Engineer: The site is a largely helical surface where leucines, methionines and aromatic rings lie among glutamines and arginines. How does a nanobody cover the greasy parts while satisfying the polar groups beside them? The target is a type III secretion protein from Bordetella.

Target sequence: MMPHTLPSPSLQVRELLQLLAHHYQLQRQWSKTVALLAALDALDAIDSQSLLALALGYLHQGEPRMALVTLDKRALRATPDAAGHLVRAQAMQALNRPDDARQAMRDYMALRAASCASATPP

Starting nanobody: ELQLVESGGGLVQAGGSLTVSCAASGFTFDLDTMHWSRQAPGKERELVATIDSDGLTDYADTVKGRFTISRDNAKNTLYLQMNSLKPEDTAMYYCARDVLIGILIVYWGQGTQVTVSG

Folding the sequences together gives this model.
Amino acid sequence: MMPHTLPSPSLQVRELLQLLAHHYQLQRQWSKTVALLAALDALDAIDSQSLLALALGYLHQGEPRMALVTLDKRALRATPDAAGHLVRAQAMQALNRPDDARQAMRDYMALRAASCASATPP
Amino acid sequence: ELQLVESGGGLVQAGGSLTVSCAASGFTFDLDTMHWSRQAPGKERELVATIDSDGLTDYADTVKGRFTISRDNAKNTLYLQMNSLKPEDTAMYYCARDVLIGILIVYWGQGTQVTVSG
């Protein structure tokens, strides 16, 4: 078994690496996004926004089970938002779990409906 | 670069039918959700229907059974078929696209007016 303590990057390095990963994500370079964020996840040096990006990256790589594990970790830190529910719905569809996918979509719709009601019209 | 253009609005009598459409251009995304919202004068914007990239749909209770959302991915076009229209359905109808690229970004169209008389 690996030791339970691994060297953690400094706070400044964590911030830089997460910014770099988000850059790769915006460019839709999913393999680079996942490689970087999975390393930070293994070091327990990853923030909630980056966990969402990692879960999405796993979906793009055909790894829906890893996406769910990542979303569950994110959910321990805060109540899931609309984006989290959307990624979960997609993961459940990829796993051929249609009842769970529909429930996640309903959860997404509930949050989007609340957000839509408060939006300023164009 | 990302644009949403609604069309097909107009005047229709109560009990009638109308289809509005939304042409989307710009980025192609694997994980996006499109939806229709509406806003009547003096009221808050209401989410009407949503459809994800895999075709999974959901509807507001106020329109369930009367409205059908669909998308044609080859034409990059979103549709809302509205049947059994009521004066309460009178509103500006907006197309929207929720794009997940690490954060959820919402793009709105300019809207198309649907007026139900009767």

Analyst: Each variant can be judged against the template, meaning the best design so far. All structures and effects on binding here come from computation, not experiment. Numbering is sequential along each chain and follows no antibody scheme.

Engineer: What happens with I101V and I105T together, in CDR3?

Analyst: Binder I101 only grazes target Q25 and L26, and I105 has no steady partner. The pair is predicted to be strongly beneficial and becomes the template. The pose shifts, with V101 hydrogen bonding through its backbone to target Q25 and resting against R28 and W30. Binder L31 moves from target L56 to L59 and H60, while T105 makes no lasting contact. The smaller valine may fit this patch better, but neither mutation can be credited alone.

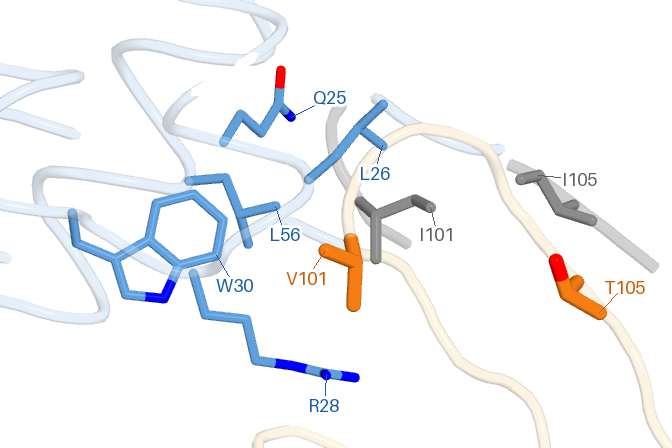
I101V and I105T with target Q25, R28 and W30, showing old side chains in gray, new ones in orange and target residues in blue. Here and below, any dashes link polar atoms that lie close in one sampled model; only those that persist from model to model count as bonds in the text.

Engineer: And D30E, in CDR1?

Analyst: Binder D30 forms a salt bridge with target R28. Lengthening it is predicted to be strongly deleterious, so aspartate stays. The variant cannot be placed reliably on the target. Since the charge is conserved, reach or flexibility may matter, though there are no contacts to confirm it.

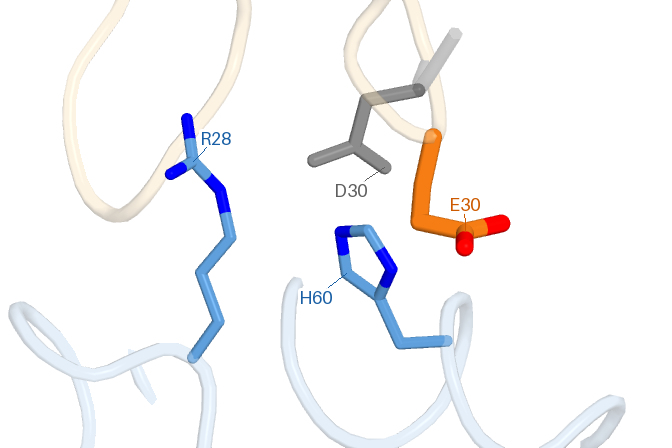
D30E laid onto the template's pose, near target R28 and H60.

Engineer: What about D54G, in CDR2?

Analyst: Binder D54 lies against target Q93. Glycine is predicted to be beneficial and is carried forward. It only brushes Q93, and the salt bridge from binder D30 to target R28 disappears, so the contacts do not explain the gain. Glycine may let the loop turn more comfortably.

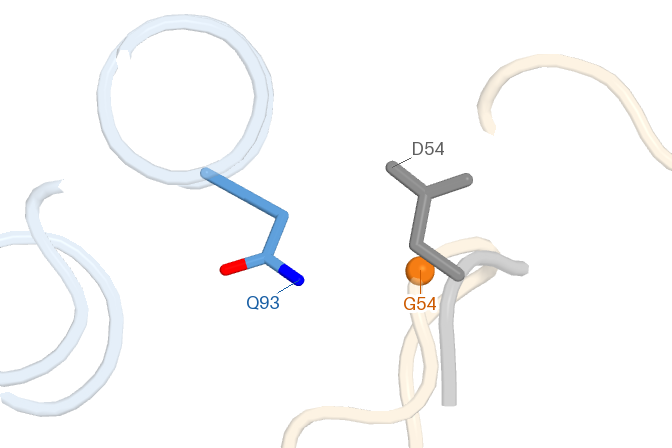
D54G beside target Q93.

Engineer: How does D32L fare in CDR1?

Analyst: Binder D32 has only glancing contact with target Q90. The prediction is strongly deleterious, and the template stands. No dependable pose emerges. Perhaps the aspartate helps shape its loop, a role that needs little contact with the target.

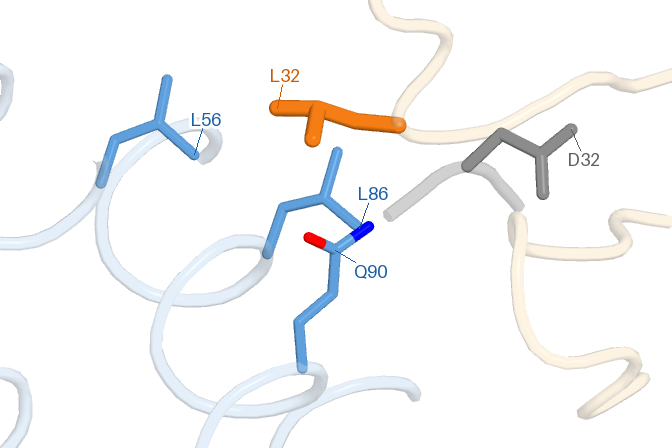
D32L with target L56, L86 and Q90.

Engineer: What does D52N do in CDR2?

Analyst: Binder D52 rests on target Q93. Swapping the acid for its amide is predicted to be deleterious and is not kept. N52 hydrogen bonds to target Q93 and touches M105, and binder S53 gains a bond to target Q90, but binder V101 leaves target W30. That distant loss may outweigh the local gains.

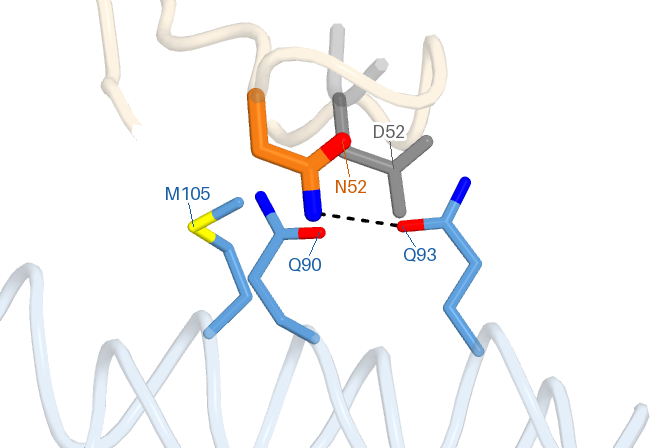
D52N among target Q90, Q93 and M105.

Engineer: And L31I, in CDR1?

Analyst: Binder L31 sits against target L59, H60 and Q90, with a backbone hydrogen bond to Q90. Its isomer is predicted to be strongly deleterious, so leucine remains. I31 contacts target L56, L86 and Q90, while binder V101 loses target R28 and W30. Branching nearer the backbone probably steers the side chain to another patch and disturbs the seating of CDR3.

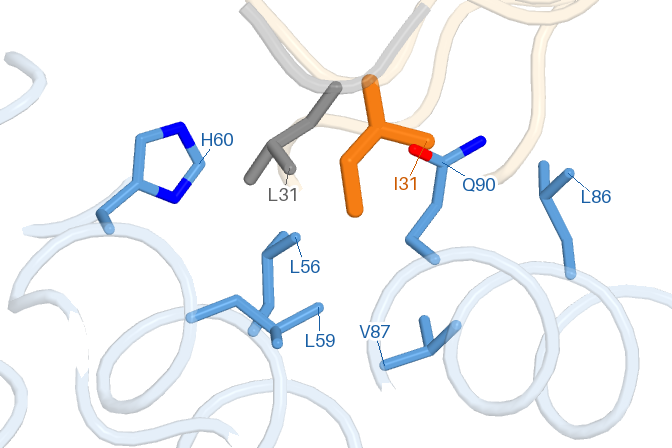
L31I with target L56, L59, H60, L86 and Q90.

Engineer: What about T28E in the same loop?

Analyst: Binder T28 has no consistent target contact in this template. Glutamate is predicted to be deleterious and is dropped. It just reaches target R28. Binder D30 gains contacts, but L31 loses target L59 and H60, and binder V101 loses its bond to target Q25. The added acid seems to rearrange the region without earning a salt bridge.

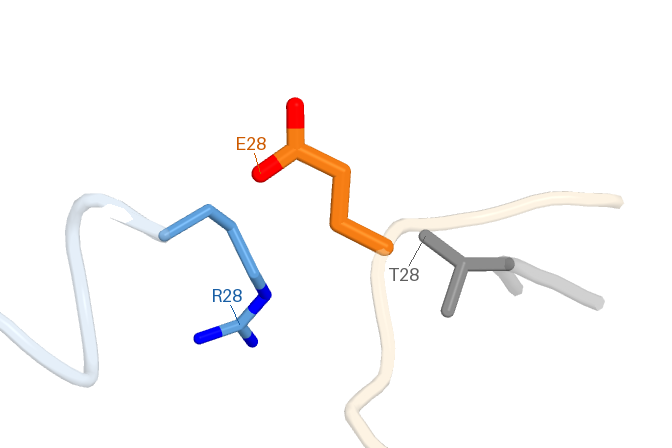
T28E near target R28, with the old binder laid onto the new pose.

Engineer: What is the effect of D98V, in CDR3?

Analyst: Binder D98 nestles against target Y108 and R112, hydrogen bonding to the tyrosine and forming a salt bridge with the arginine. Valine is predicted to be strongly deleterious, leaving the template unchanged. It yields no trustworthy pose, plausibly because a hydrocarbon side chain can make neither polar interaction.

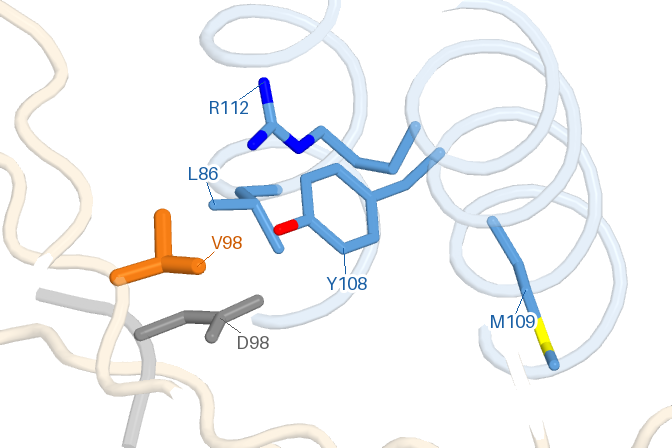
D98V with target Y108, M109 and R112.

Engineer: And D58E, in CDR2?

Analyst: Binder D58 leans on target R102 and forms a salt bridge with R106. This mutation is predicted to be strongly deleterious and is set aside. E58 bridges both arginines, yet binder T33, H35 and L56 lose their respective contacts with target M105, M109 and P98. The longer acid may win its charge pairing at the cost of neighbouring packing.

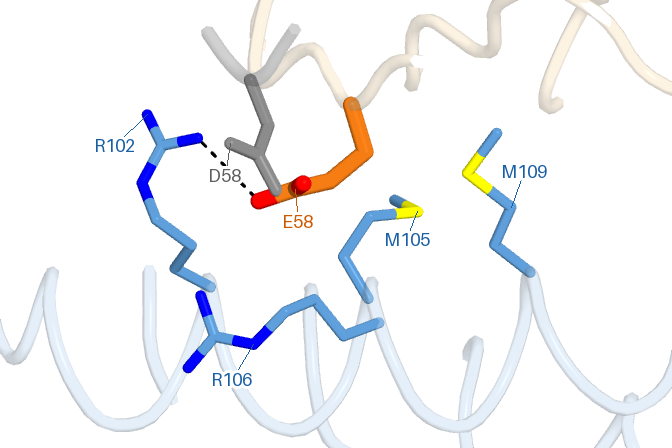
D58E with target R102, M105, R106 and M109.

Engineer: How about V101R, in CDR3?

Analyst: Binder V101 has its backbone bond to target Q25 and lies against R28 and W30. Arginine is predicted to be deleterious, so valine is retained. R101 finds no stable partner, and binder L31 loses target L59. A long cation probably sits poorly beside target R28.

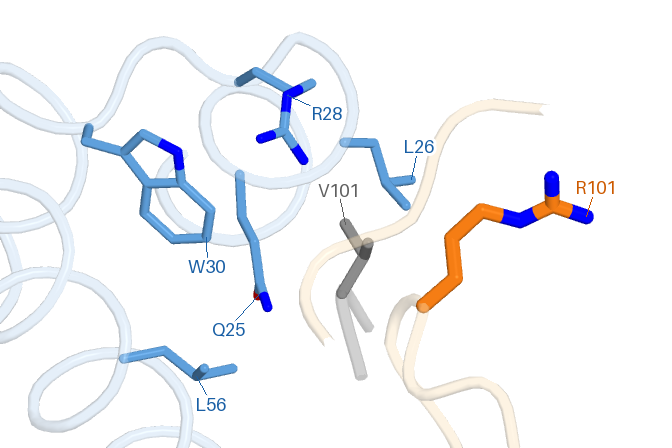
V101R near target Q25, R28 and W30.

Engineer: What does D52Q give in CDR2?

Analyst: Binder D52 still contacts target Q93. Glutamine is predicted to be beneficial and joins the template. Q52 lies against target Q93 and M105 and hydrogen bonds to the backbone of A101, while the backbones of binder G55 and L56 gain bonds to target Q93. Because asparagine does not help, removing the charge seems insufficient. The extra methylene probably brings the amide within reach of the target backbone.

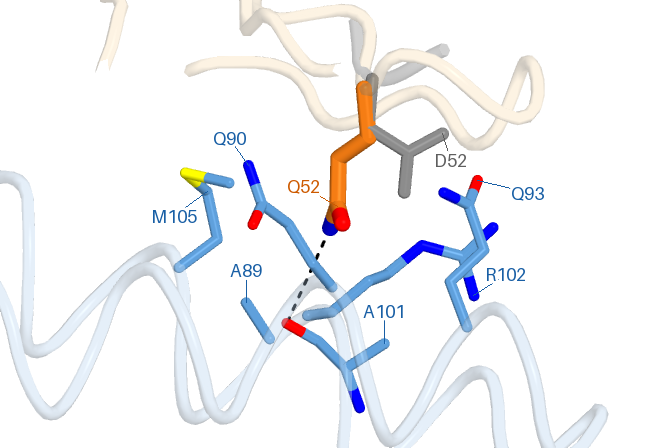
D52Q with target Q93, A101 and M105.

Engineer: And D98I, in CDR3?

Analyst: Binder D98 holds its hydrogen bond to target Y108 and salt bridge to R112. Isoleucine is predicted to be strongly deleterious and is not adopted. As with valine, the binder's placement is uncertain, which suggests that more hydrophobic bulk cannot replace the carboxylate.

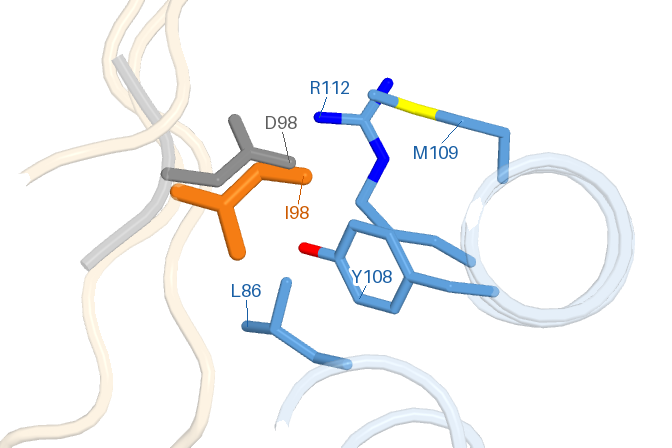
D98I laid onto the template's pose, near target Y108 and R112.

Engineer: What about Q52D combined with D58G, both in CDR2?

Analyst: Binder Q52 engages target Q93, M105 and the A101 backbone, while D58 engages target R102 and R106. Together the mutations are predicted to be strongly deleterious, and neither is kept. In a shifted pose, D52 merely skims target L86, Q90 and M105, and G58 skims M105 and M109. Losing both the hydrogen bond and the salt bridge probably unseats CDR2, although this variant cannot apportion the cost.

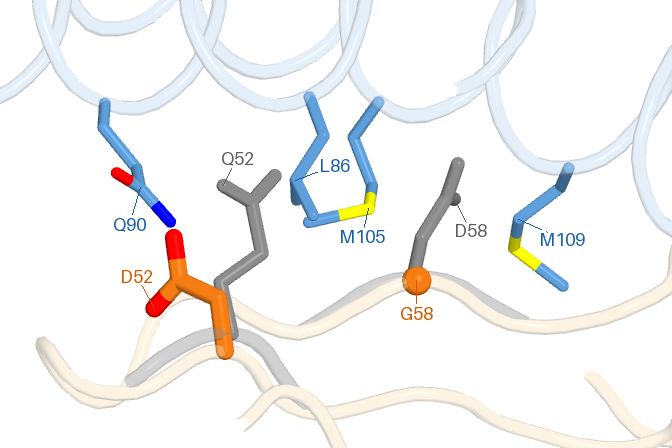
Q52D and D58G with target L86, Q90, M105 and M109, the old binder laid onto the new pose.

Engineer: How does H35W fare in CDR1?

Analyst: Binder H35 touches target M109 and hydrogen bonds to R112. Tryptophan is predicted to be about neutral, so the template keeps histidine. W35 retains M109 but lacks the bond to R112, and the pose shifts. Binder F29 and D30 gain bonds to target R28 and Q25 respectively, while binder Q52 loses its bond to target A101. Gains and losses may roughly cancel.

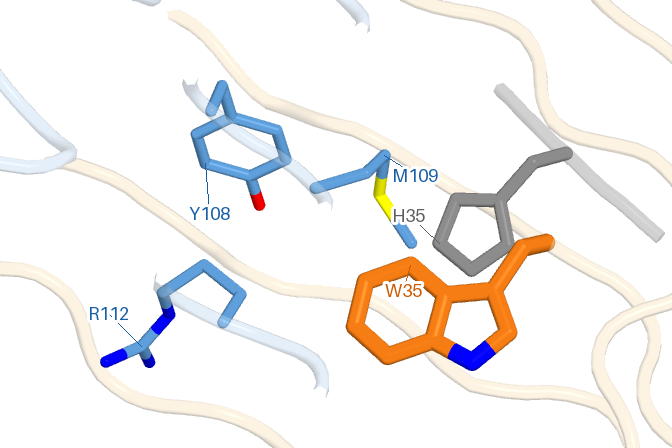
H35W beside target Y108, M109 and R112.

Engineer: And D98A, in CDR3?

Analyst: Binder D98 is paired with target Y108 and R112 as before. For alanine the prediction is strongly deleterious, and aspartate stays. A98 touches Y108 but makes neither polar link, and binder H35 and V101 lose their bonds to target R112 and Q25. Since a small replacement suffers as the branched ones do, the missing carboxylate is a likelier cause than crowding.

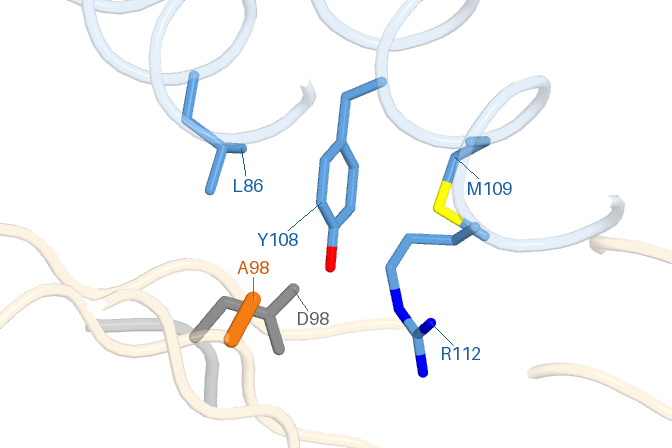
D98A with target Y108 and R112.

Engineer: What happens with Q52R and G54D, in CDR2?

Analyst: Binder Q52 contacts target Q93 and M105 and bonds to the A101 backbone, while G54 brushes target Q93. The combination is predicted to be strongly deleterious and is discarded. R52 lies against target Q90 and M105 without that bond, and D54 hardly meets Q93. Binder G55 and L56 also lose their bonds to Q93. Arginine may be too long, and giving up glycine may constrain the loop, but the effects are not separated here.

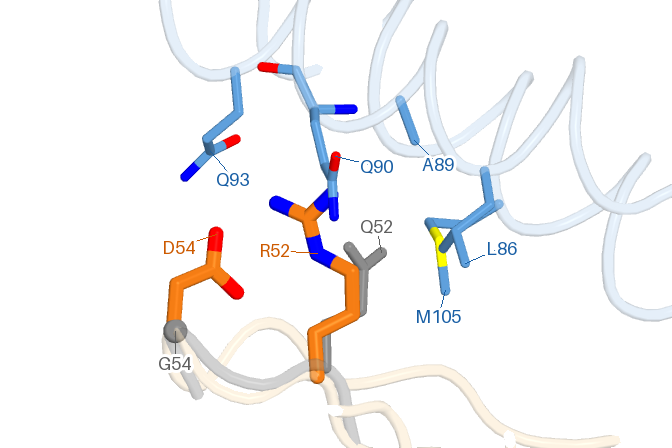
Q52R and G54D with target Q90, Q93 and M105, the old binder laid onto the new pose.

Engineer: Which design comes out best overall?

Analyst: The one carrying D52Q, D54G, I101V and I105T. It is predicted to be far better than the start, with a confidently modelled interface.

Final sequence: ELQLVESGGGLVQAGGSLTVSCAASGFTFDLDTMHWSRQAPGKERELVATIQSGGLTDYADTVKGRFTISRDNAKNTLYLQMNSLKPEDTAMYYCARDVLVGILTVYWGQGTQVTVSG

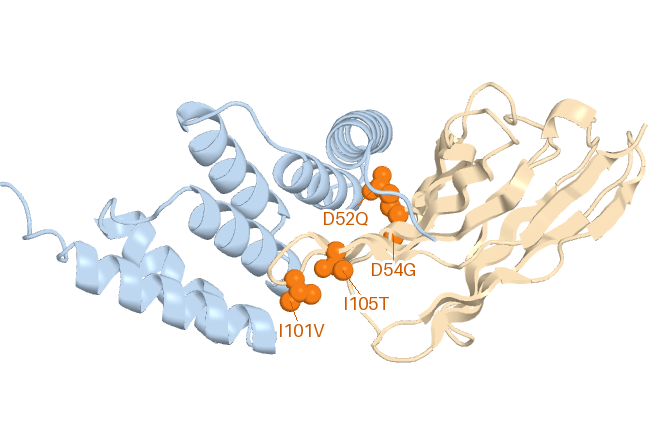
The final complex, with the target pale blue, the binder pale orange and side chains that differ from the start as orange spheres.

Engineer: So what does this target want from a binder?

Analyst: The predictions favor short acids facing its arginines: binder D98 against target R112 and Y108, and binder D58 against target R106 and R102. In CDR2 they favor glutamine at 52, long enough to reach the target's A101 backbone, and glycine at 54, beside the backbone groups that bond to target Q93. For packing they favor leucine at binder 31, on target L59 and H60, and a compact valine at 101, on target R28 and W30. Binder T33, H35 and L47 cover target M105 and M109, with tryptophan tolerated at 35.

They disfavor nonpolar replacements at binder 98, leucine at 32, isoleucine at 31, asparagine at 52, arginine at 101, and glutamate at 28, 30 or 58. Side-chain length and branching appear to matter even when charge is conserved, and an added hydrogen bond or salt bridge may not pay if established packing is lost elsewhere.